Interviewer: The target is a pilus assembly protein from Planctomycetota, possibly a single domain of it.

Target sequence: MAVVSPLLFAMLFGIIEYGWVFSVRQTLTTAAREGARLASLPGSSESQVQQRVNEVVGPLGLAGVVRTQLTRSTIDEPTENLRVWVHYGDVTLVGQFFGSTNFNLEAVCSMRKEGMD

Starting minibinder: HHSSEEEREFIEELKKLLRKAVKARVDKIKRALRRAAKESGDEDDEEEAEEFIEEMEEAAEETLEEIEEALDLGDEEAIAFTEEFLRAMANA

The two are predicted to dock like this:
Amino acid sequence: MAVVSPLLFAMLFGIIEYGWVFSVRQTLTTAAREGARLASLPGSSESQVQQRVNEVVGPLGLAGVVRTQLTRSTIDEPTENLRVWVHYGDVTLVGQFFGSTNFNLEAVCSMRKEGMD
Amino acid sequence: HHSSEEEREFIEELKKLLRKAVKARVDKIKRALRRAAKESGDEDDEEEAEEFIEEMEEAAEETLEEIEEALDLGDEEAIAFTEEFLRAMANA
């Protein structure tokens, strides 16, 4: 038992951290999808896209740390691209016990702009 | 000479606190996954979320049972790690 105790706690920390990171990634993916869908509609504004992202991530407490980058469609590139990310160090529960937290969790979604000819 | 009843009470309190801390974090994860899947509007995403939750809860329960066995034996390393875990969860 003494020899296996560090492993058991590493497993417990890992289960919780992995579950949390997975939930954040799924939430960012949904935010990117919802934001990109809004961006694809005629007349949408970047502030409306940002508001939608904040609404999706808000229940996790991420509105203050989420970042977005919207790349607007053009005639030659008729695709709206929304990148949504957080810095892992801002959202980790216990990742500092496993290593560096200096990287991002990210989701990207692209959608064709509606009404493009 | 220390009272074995006092030691048993301490161990039982640690186990209670450990399970409470794990449950709180697991419940937060479950709510987040269910919300994200519901927001997607895809029933396959909801099923995937429930499958992940079930596996996570099973793994956590199995791990907790092993930790509690070590605590019941008075394993000093298990006690120290439990206290460290509880401190980490309180600060996160």

Designer: All structures and binding effects here come from computation rather than measurement.

Interviewer: Are the binder swaps A59F and I67Y predicted to strengthen binding?

Designer: No, predicted binding gets far weaker. In the binder's second helix, Ala59 rests on target Ile15, and Ile67 on target Leu8, Phe9 and Leu12. With both rings added, the model finds no reliable placement, perhaps for lack of room. The starting design remains the incumbent, our best so far.

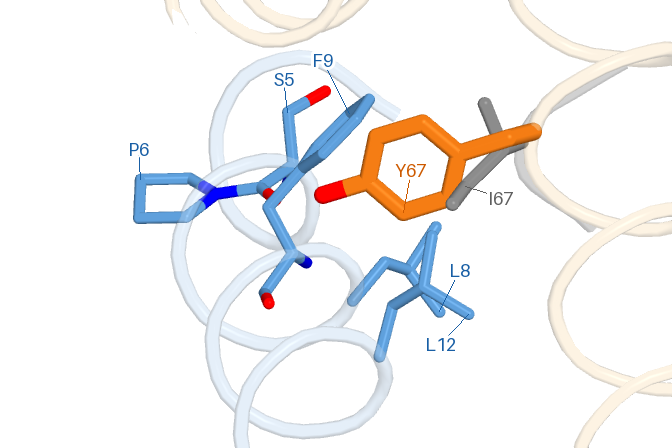
I67Y, overlaid on the earlier pose near target Leu8, Phe9 and Leu12, with the old side chain gray, the new orange and target residues blue. These views use one predicted model apiece and draw its polar contacts as dashes; a bond that most other predictions lack is treated as absent in the text.

Interviewer: Is the R25F and F81M variant predicted to strengthen or weaken binding?

Designer: Neither; it stays about the same, so the incumbent stands. In the first helix, Phe25 meets target Ile16 and Leu93 just as arginine does. In the third, Met81 keeps target Pro6 and Phe9 and adds Ser5. The new side chains seem to offer equivalent packing.

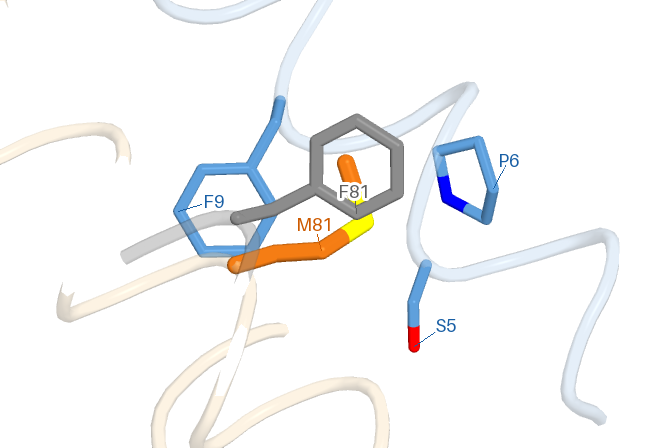
F81M beside target Ser5, Pro6 and Phe9.

Interviewer: Before I put A32N and T63L on the order sheet, do they hurt binding?

Designer: Yes, predicted binding suffers, and both are dropped. Binder position 32 stays against target Leu60, now with a polar amide. Leu63 extends from target Leu12 to Met11 and Ile15, but binder Ala59 loses Ile15. The leucine may merely displace its neighbor.

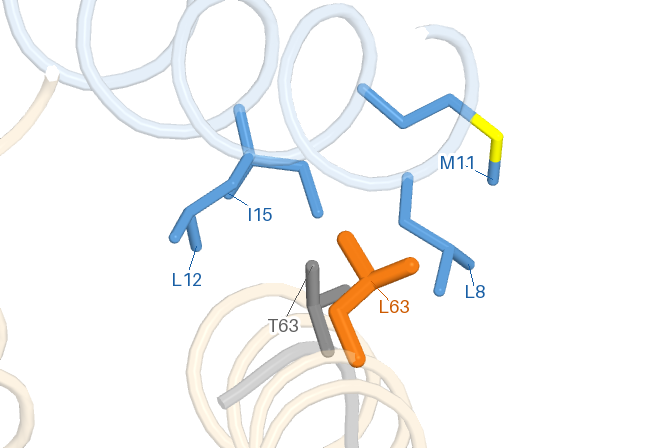
T63L among target Leu8, Met11, Leu12 and Ile15.

Interviewer: Does V22F improve complementarity?

Designer: No, modelled binding worsens greatly, so Val22 stays. The ring keeps valine's contact with target Leu12 and adds Ile16. However, target Ile15 passes from binder Ala59 to Ala60, and binder Glu77 leaves target Ser5 and Pro6. I infer that the bulk shifts the helices out of position.

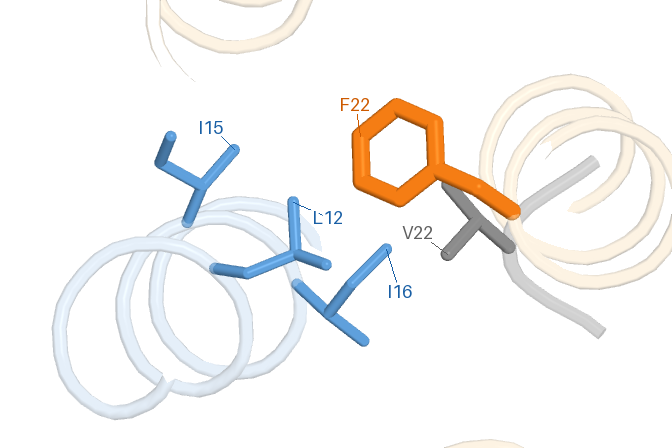
V22F near target Leu12, Ile15 and Ile16.

Interviewer: Do L33Y and A88W strengthen binding?

Designer: No, predicted binding is far weaker, with no dependable pose, and neither is kept. Binder Leu33 normally nestles against target Phe22, Ser23 and Gln26, and Ala88 against target Phe13. Either ring could overfill its space.

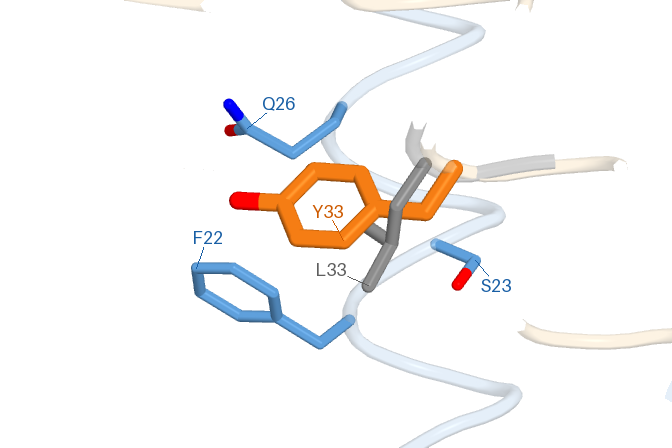
L33Y beside target Phe22, Ser23 and Gln26.

Interviewer: Which way do E77D and F85M move predicted binding?

Designer: They weaken it sharply, leaving the incumbent in place. The shorter Asp77 no longer reaches target Ser5 and Pro6. Met85 holds target Phe9, Leu12 and Phe13, but gives up Ile16 to binder Val22. Distant links to target Thr30, Arg33 and Arg52 also vanish, suggesting that the whole binder settles differently.

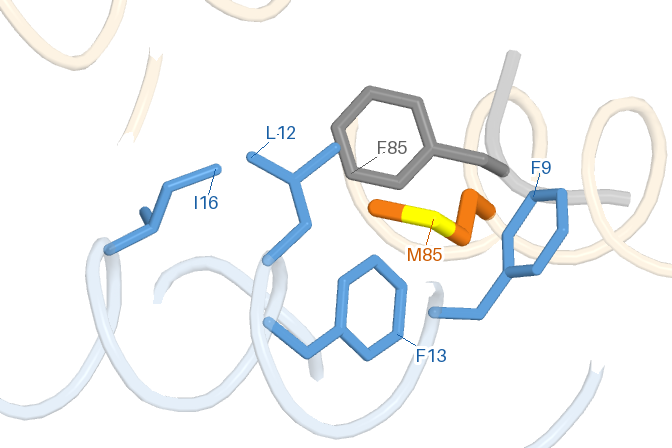
F85M among target Phe9, Leu12, Phe13 and Ile16.

Interviewer: Would ordering E39V cost me binding?

Designer: No, it is predicted to help, and this becomes the incumbent. Binder Glu39 forms a salt bridge with target Arg52; valine instead lies against target Thr30 and Glu34, while binder Arg35 gains a hydrogen bond to the backbone of target Glu55. Compact packing may be worth more here than a charge pair competing with water.

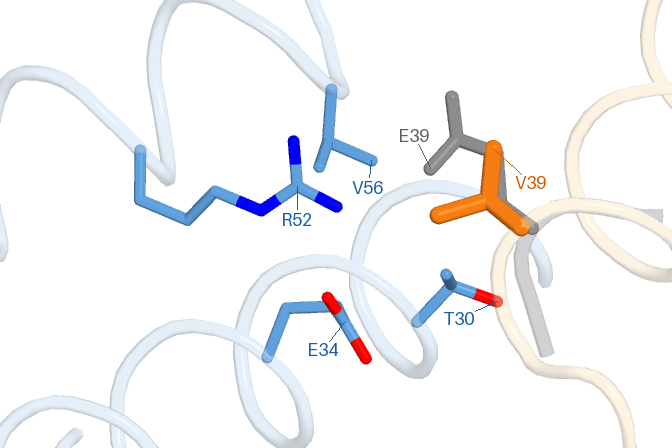
E39V near target Thr30, Glu34, Arg52 and Val56.

Interviewer: Do V39G and F85Y improve the fit?

Designer: No, computed binding worsens greatly, and both are discarded. Glycine has no side chain to cover target Thr30 and Glu34. Tyr85 keeps target Leu12 and Phe13 but loses Phe9, and binder Ala88 and Met89 come off Phe13. A hydroxyl may be unwelcome in that greasy patch, though either swap could be responsible.

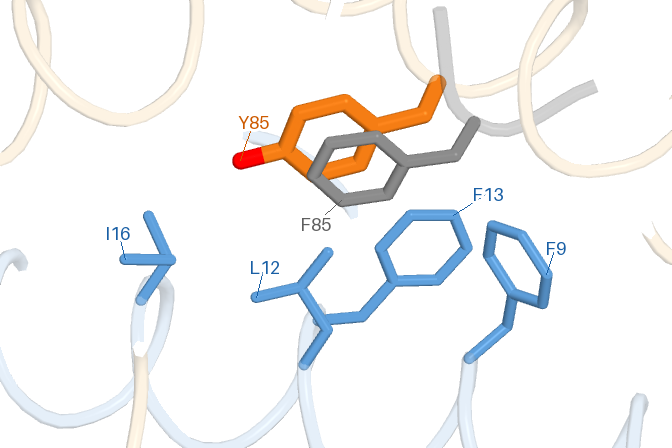
F85Y among target Phe9, Leu12, Phe13 and Ile16.

Interviewer: Do K28R and F81N strengthen binding?

Designer: Yes, they strengthen predicted binding, and both enter the incumbent. Arg28 retains lysine's packing on target Trp20 and adds a hydrogen bond to the backbone of target Leu60. Asn81 gives up target Pro6, keeps Phe9 and hydrogen-bonds to Ser5. Each finds a polar partner, so I cannot divide the credit.

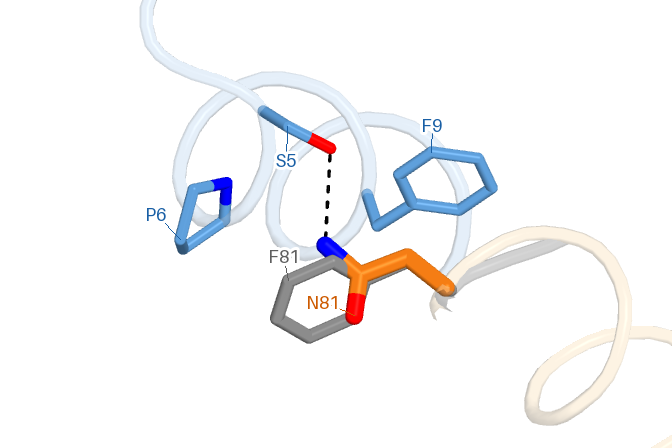
F81N beside target Ser5, Pro6 and Phe9.

Interviewer: Is the R35K and E77W variant expected to bind more or less tightly?

Designer: Much less tightly, so the incumbent holds. Lys35 still touches target Pro59 but lacks arginine's hydrogen bonds to the backbone of target Glu55 and Val56. Trp77 keeps target Pro6 and loses Ser5, as does binder Asn81. Polar anchors thus disappear at both ends, which may explain the drop.

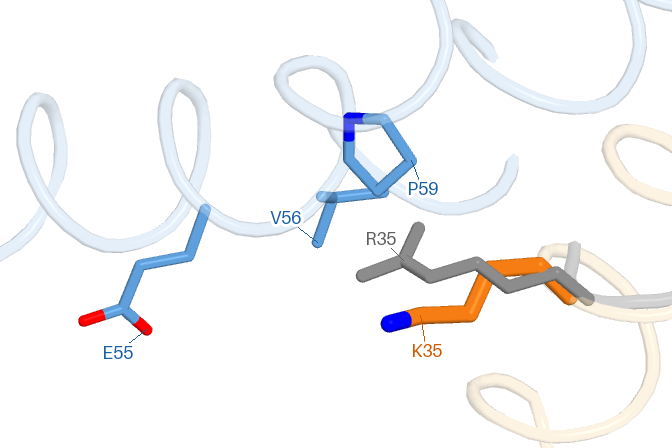
R35K near target Glu55, Val56 and Pro59.

Interviewer: Before I order R28K with R35W, does that hurt binding?

Designer: No, the prediction is essentially neutral, and the incumbent is unchanged. Lys28 stays on target Trp20 but loses the bond to Leu60. Trp35 loses target Glu55, while keeping Pro59 and the backbone bond to Val56. Binder Ala36 gains target Thr27, and Arg25 loses target Leu93. Gains and losses may cancel.

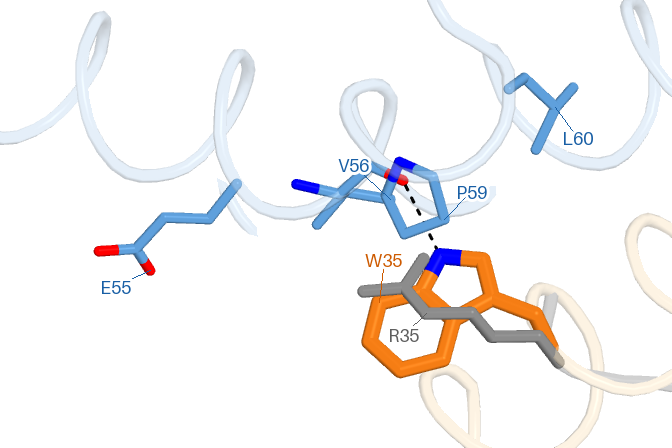
R35W near target Glu55, Val56, Pro59 and Leu60.

Interviewer: Does E83Q improve complementarity?

Designer: No, predicted binding is about level, so Glu83 stays. Neither side chain at this third-helix position steadily touches the target. Binder Arg25 slips off target Leu93, apparently at little cost.

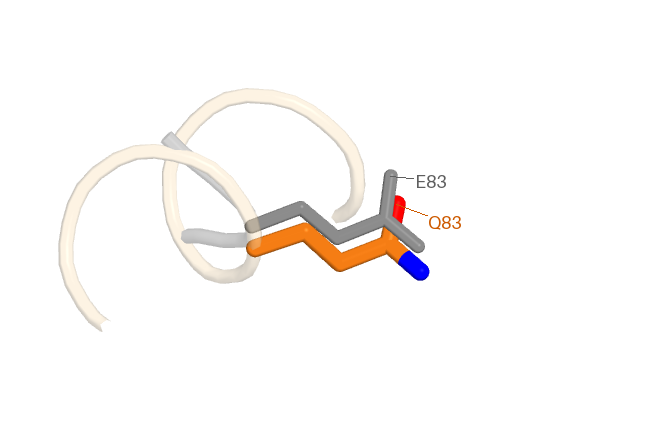
E83Q, with no target residue close enough to draw.

Interviewer: Do R28L and A32E strengthen binding?

Designer: No, modelled binding gets far weaker, and neither is carried forward. Leu28 covers target Trp20, but its side chain cannot hydrogen-bond to Leu60. Glu32 keeps target Leu60, adds Ser23 and bonds to Thr27, yet binder Arg35 loses target Glu55 and Ala36 loses target Gln26. Forcing a charged group into alanine's space may cost more than its bond returns.

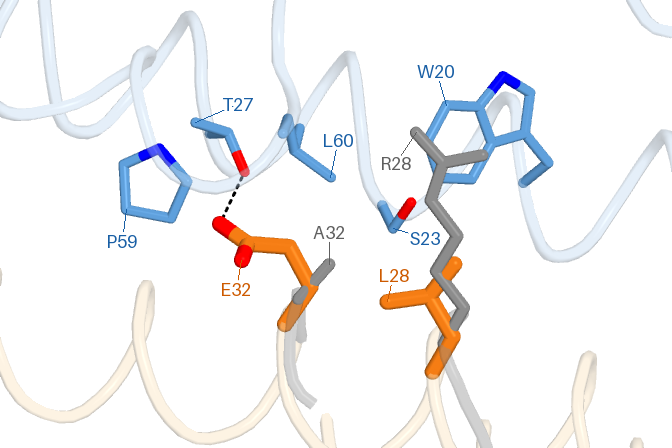
A32E and R28L near target Trp20, Ser23, Thr27, Pro59 and Leu60.

Interviewer: Are T63W and T82V predicted to strengthen or weaken binding?

Designer: To weaken it greatly, so both threonines remain. Binder Thr63 sits on target Leu12 and Thr82 on target Phe9, but the variant has no convincing pose. Valine is close to threonine in size, so I suspect the tryptophan, although this step cannot separate them.

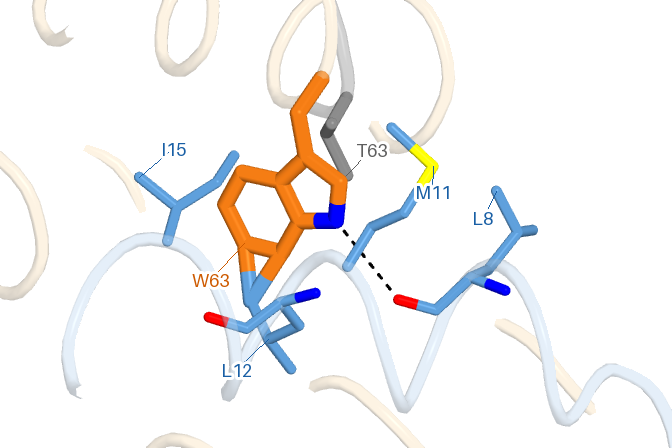
T63W among target Leu8, Met11, Leu12 and Ile15.

Interviewer: If E66L goes on the order sheet, does binding suffer?

Designer: No, it is predicted to be essentially neutral, and Glu66 stays. Both side chains lean on target Leu8. Glutamate's carbon stem may already supply the useful packing.

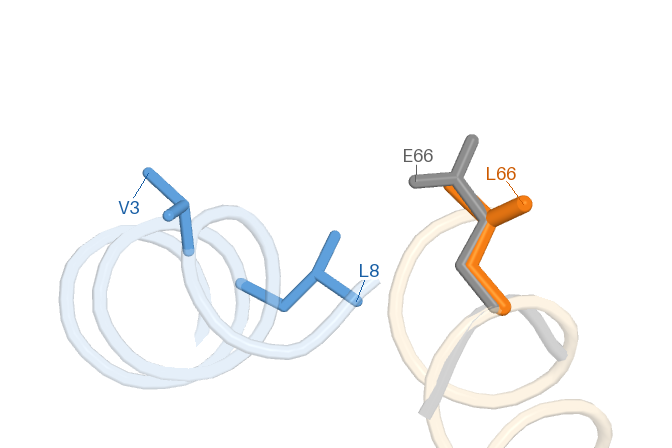
E66L near target Val3 and Leu8.

Interviewer: Do R35I and I67W make a better fit?

Designer: No, predicted binding worsens greatly, and the incumbent stands. Ile35 keeps target Pro59 but forfeits the backbone bonds. Trp67 meets target Leu8, Phe9 and Leu12 as isoleucine does, but binder Thr82 and Phe85 lose Phe9, which now touches binder Glu84. Binder Asn81 also loses its bond to target Ser5. The ring may pry the third helix aside.

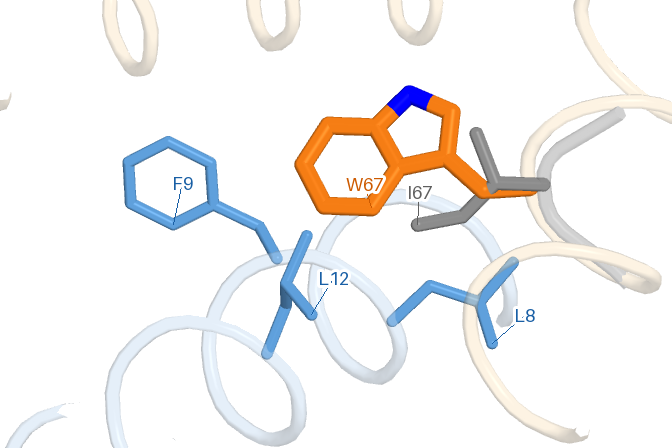
I67W beside target Leu8, Phe9 and Leu12.

Interviewer: Do R35W and A49N strengthen binding?

Designer: Yes, predicted binding strengthens, giving a new incumbent. Trp35 again loses target Glu55 but keeps Pro59 and the Val56 bond. Binder Ala49 has no steady contact, whereas Asn49 hydrogen-bonds to target Gln26, as binder Glu48 now does. Binder Ala36 also gains target Thr27, and Val39 gains target Val56. The Gln26 bonds are a plausible cause, but neither swap is tested alone.

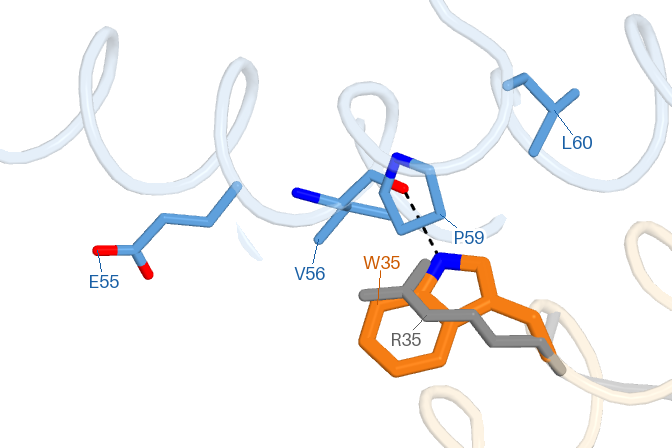
R35W beside target Glu55, Val56, Pro59 and Leu60.

Interviewer: Is I67V predicted to strengthen or weaken binding?

Designer: Neither; it stays about the same, so Ile67 remains. Valine touches target Leu8 and Phe9 just as isoleucine does, so the extra carbon appears dispensable.

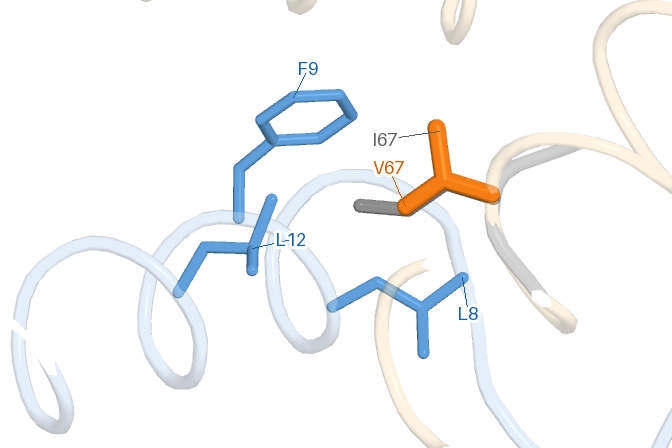
I67V beside target Leu8, Phe9 and Leu12.

Interviewer: Which design comes out best overall?

Designer: The one carrying K28R, R35W, E39V, A49N and F81N. It is predicted to bind far better than the start, with a confidently modelled interface.

Its sequence: HHSSEEEREFIEELKKLLRKAVKARVDRIKRALRWAAKVSGDEDDEEENEEFIEEMEEAAEETLEEIEEALDLGDEEAIANTEEFLRAMANA

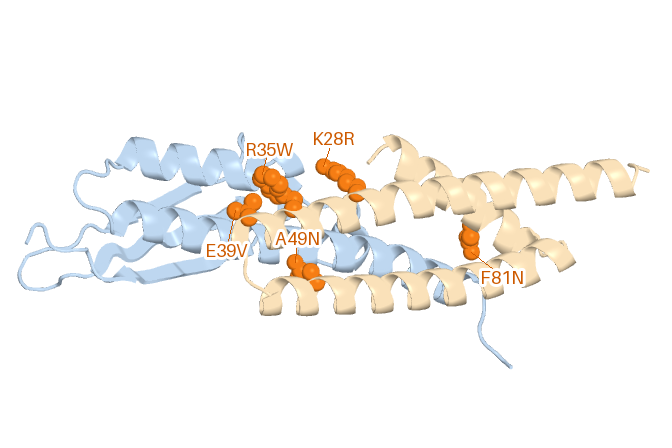
The final complex, with the target pale blue, the binder pale orange and side chains changed from the start as orange spheres.

Interviewer: What does this target want from a binder?

Designer: The predictions favor closely fitted, mostly nonpolar packing along the target helix from Leu8 to Phe22. Binder Phe85 covers target Phe9, Leu12, Phe13 and Ile16, while binder Ile29, Leu33 and Phe52 cover the stretch around Gly19 and Phe22. They also favor modest side chains at binder 22, 32, 59, 63, 67 and 88.

Around that core, they favor hydrogen bonds: binder Arg28 to the target's Leu60 backbone, Trp35 or Arg35 to its Val56 backbone, Asn49 and Glu48 to its Gln26, and Asn81 to its Ser5. Binder Asp45 pairs with target Arg33, and Glu77 rests on target Ser5 and Pro6. At binder 39, valine is preferred to the salt-bridging glutamate.

Avoid large rings in the tight positions, and swaps that gain a contact while dislodging neighbors. Most of these swaps come in pairs, so the evidence for single positions is clearest for valine at 22 and 39.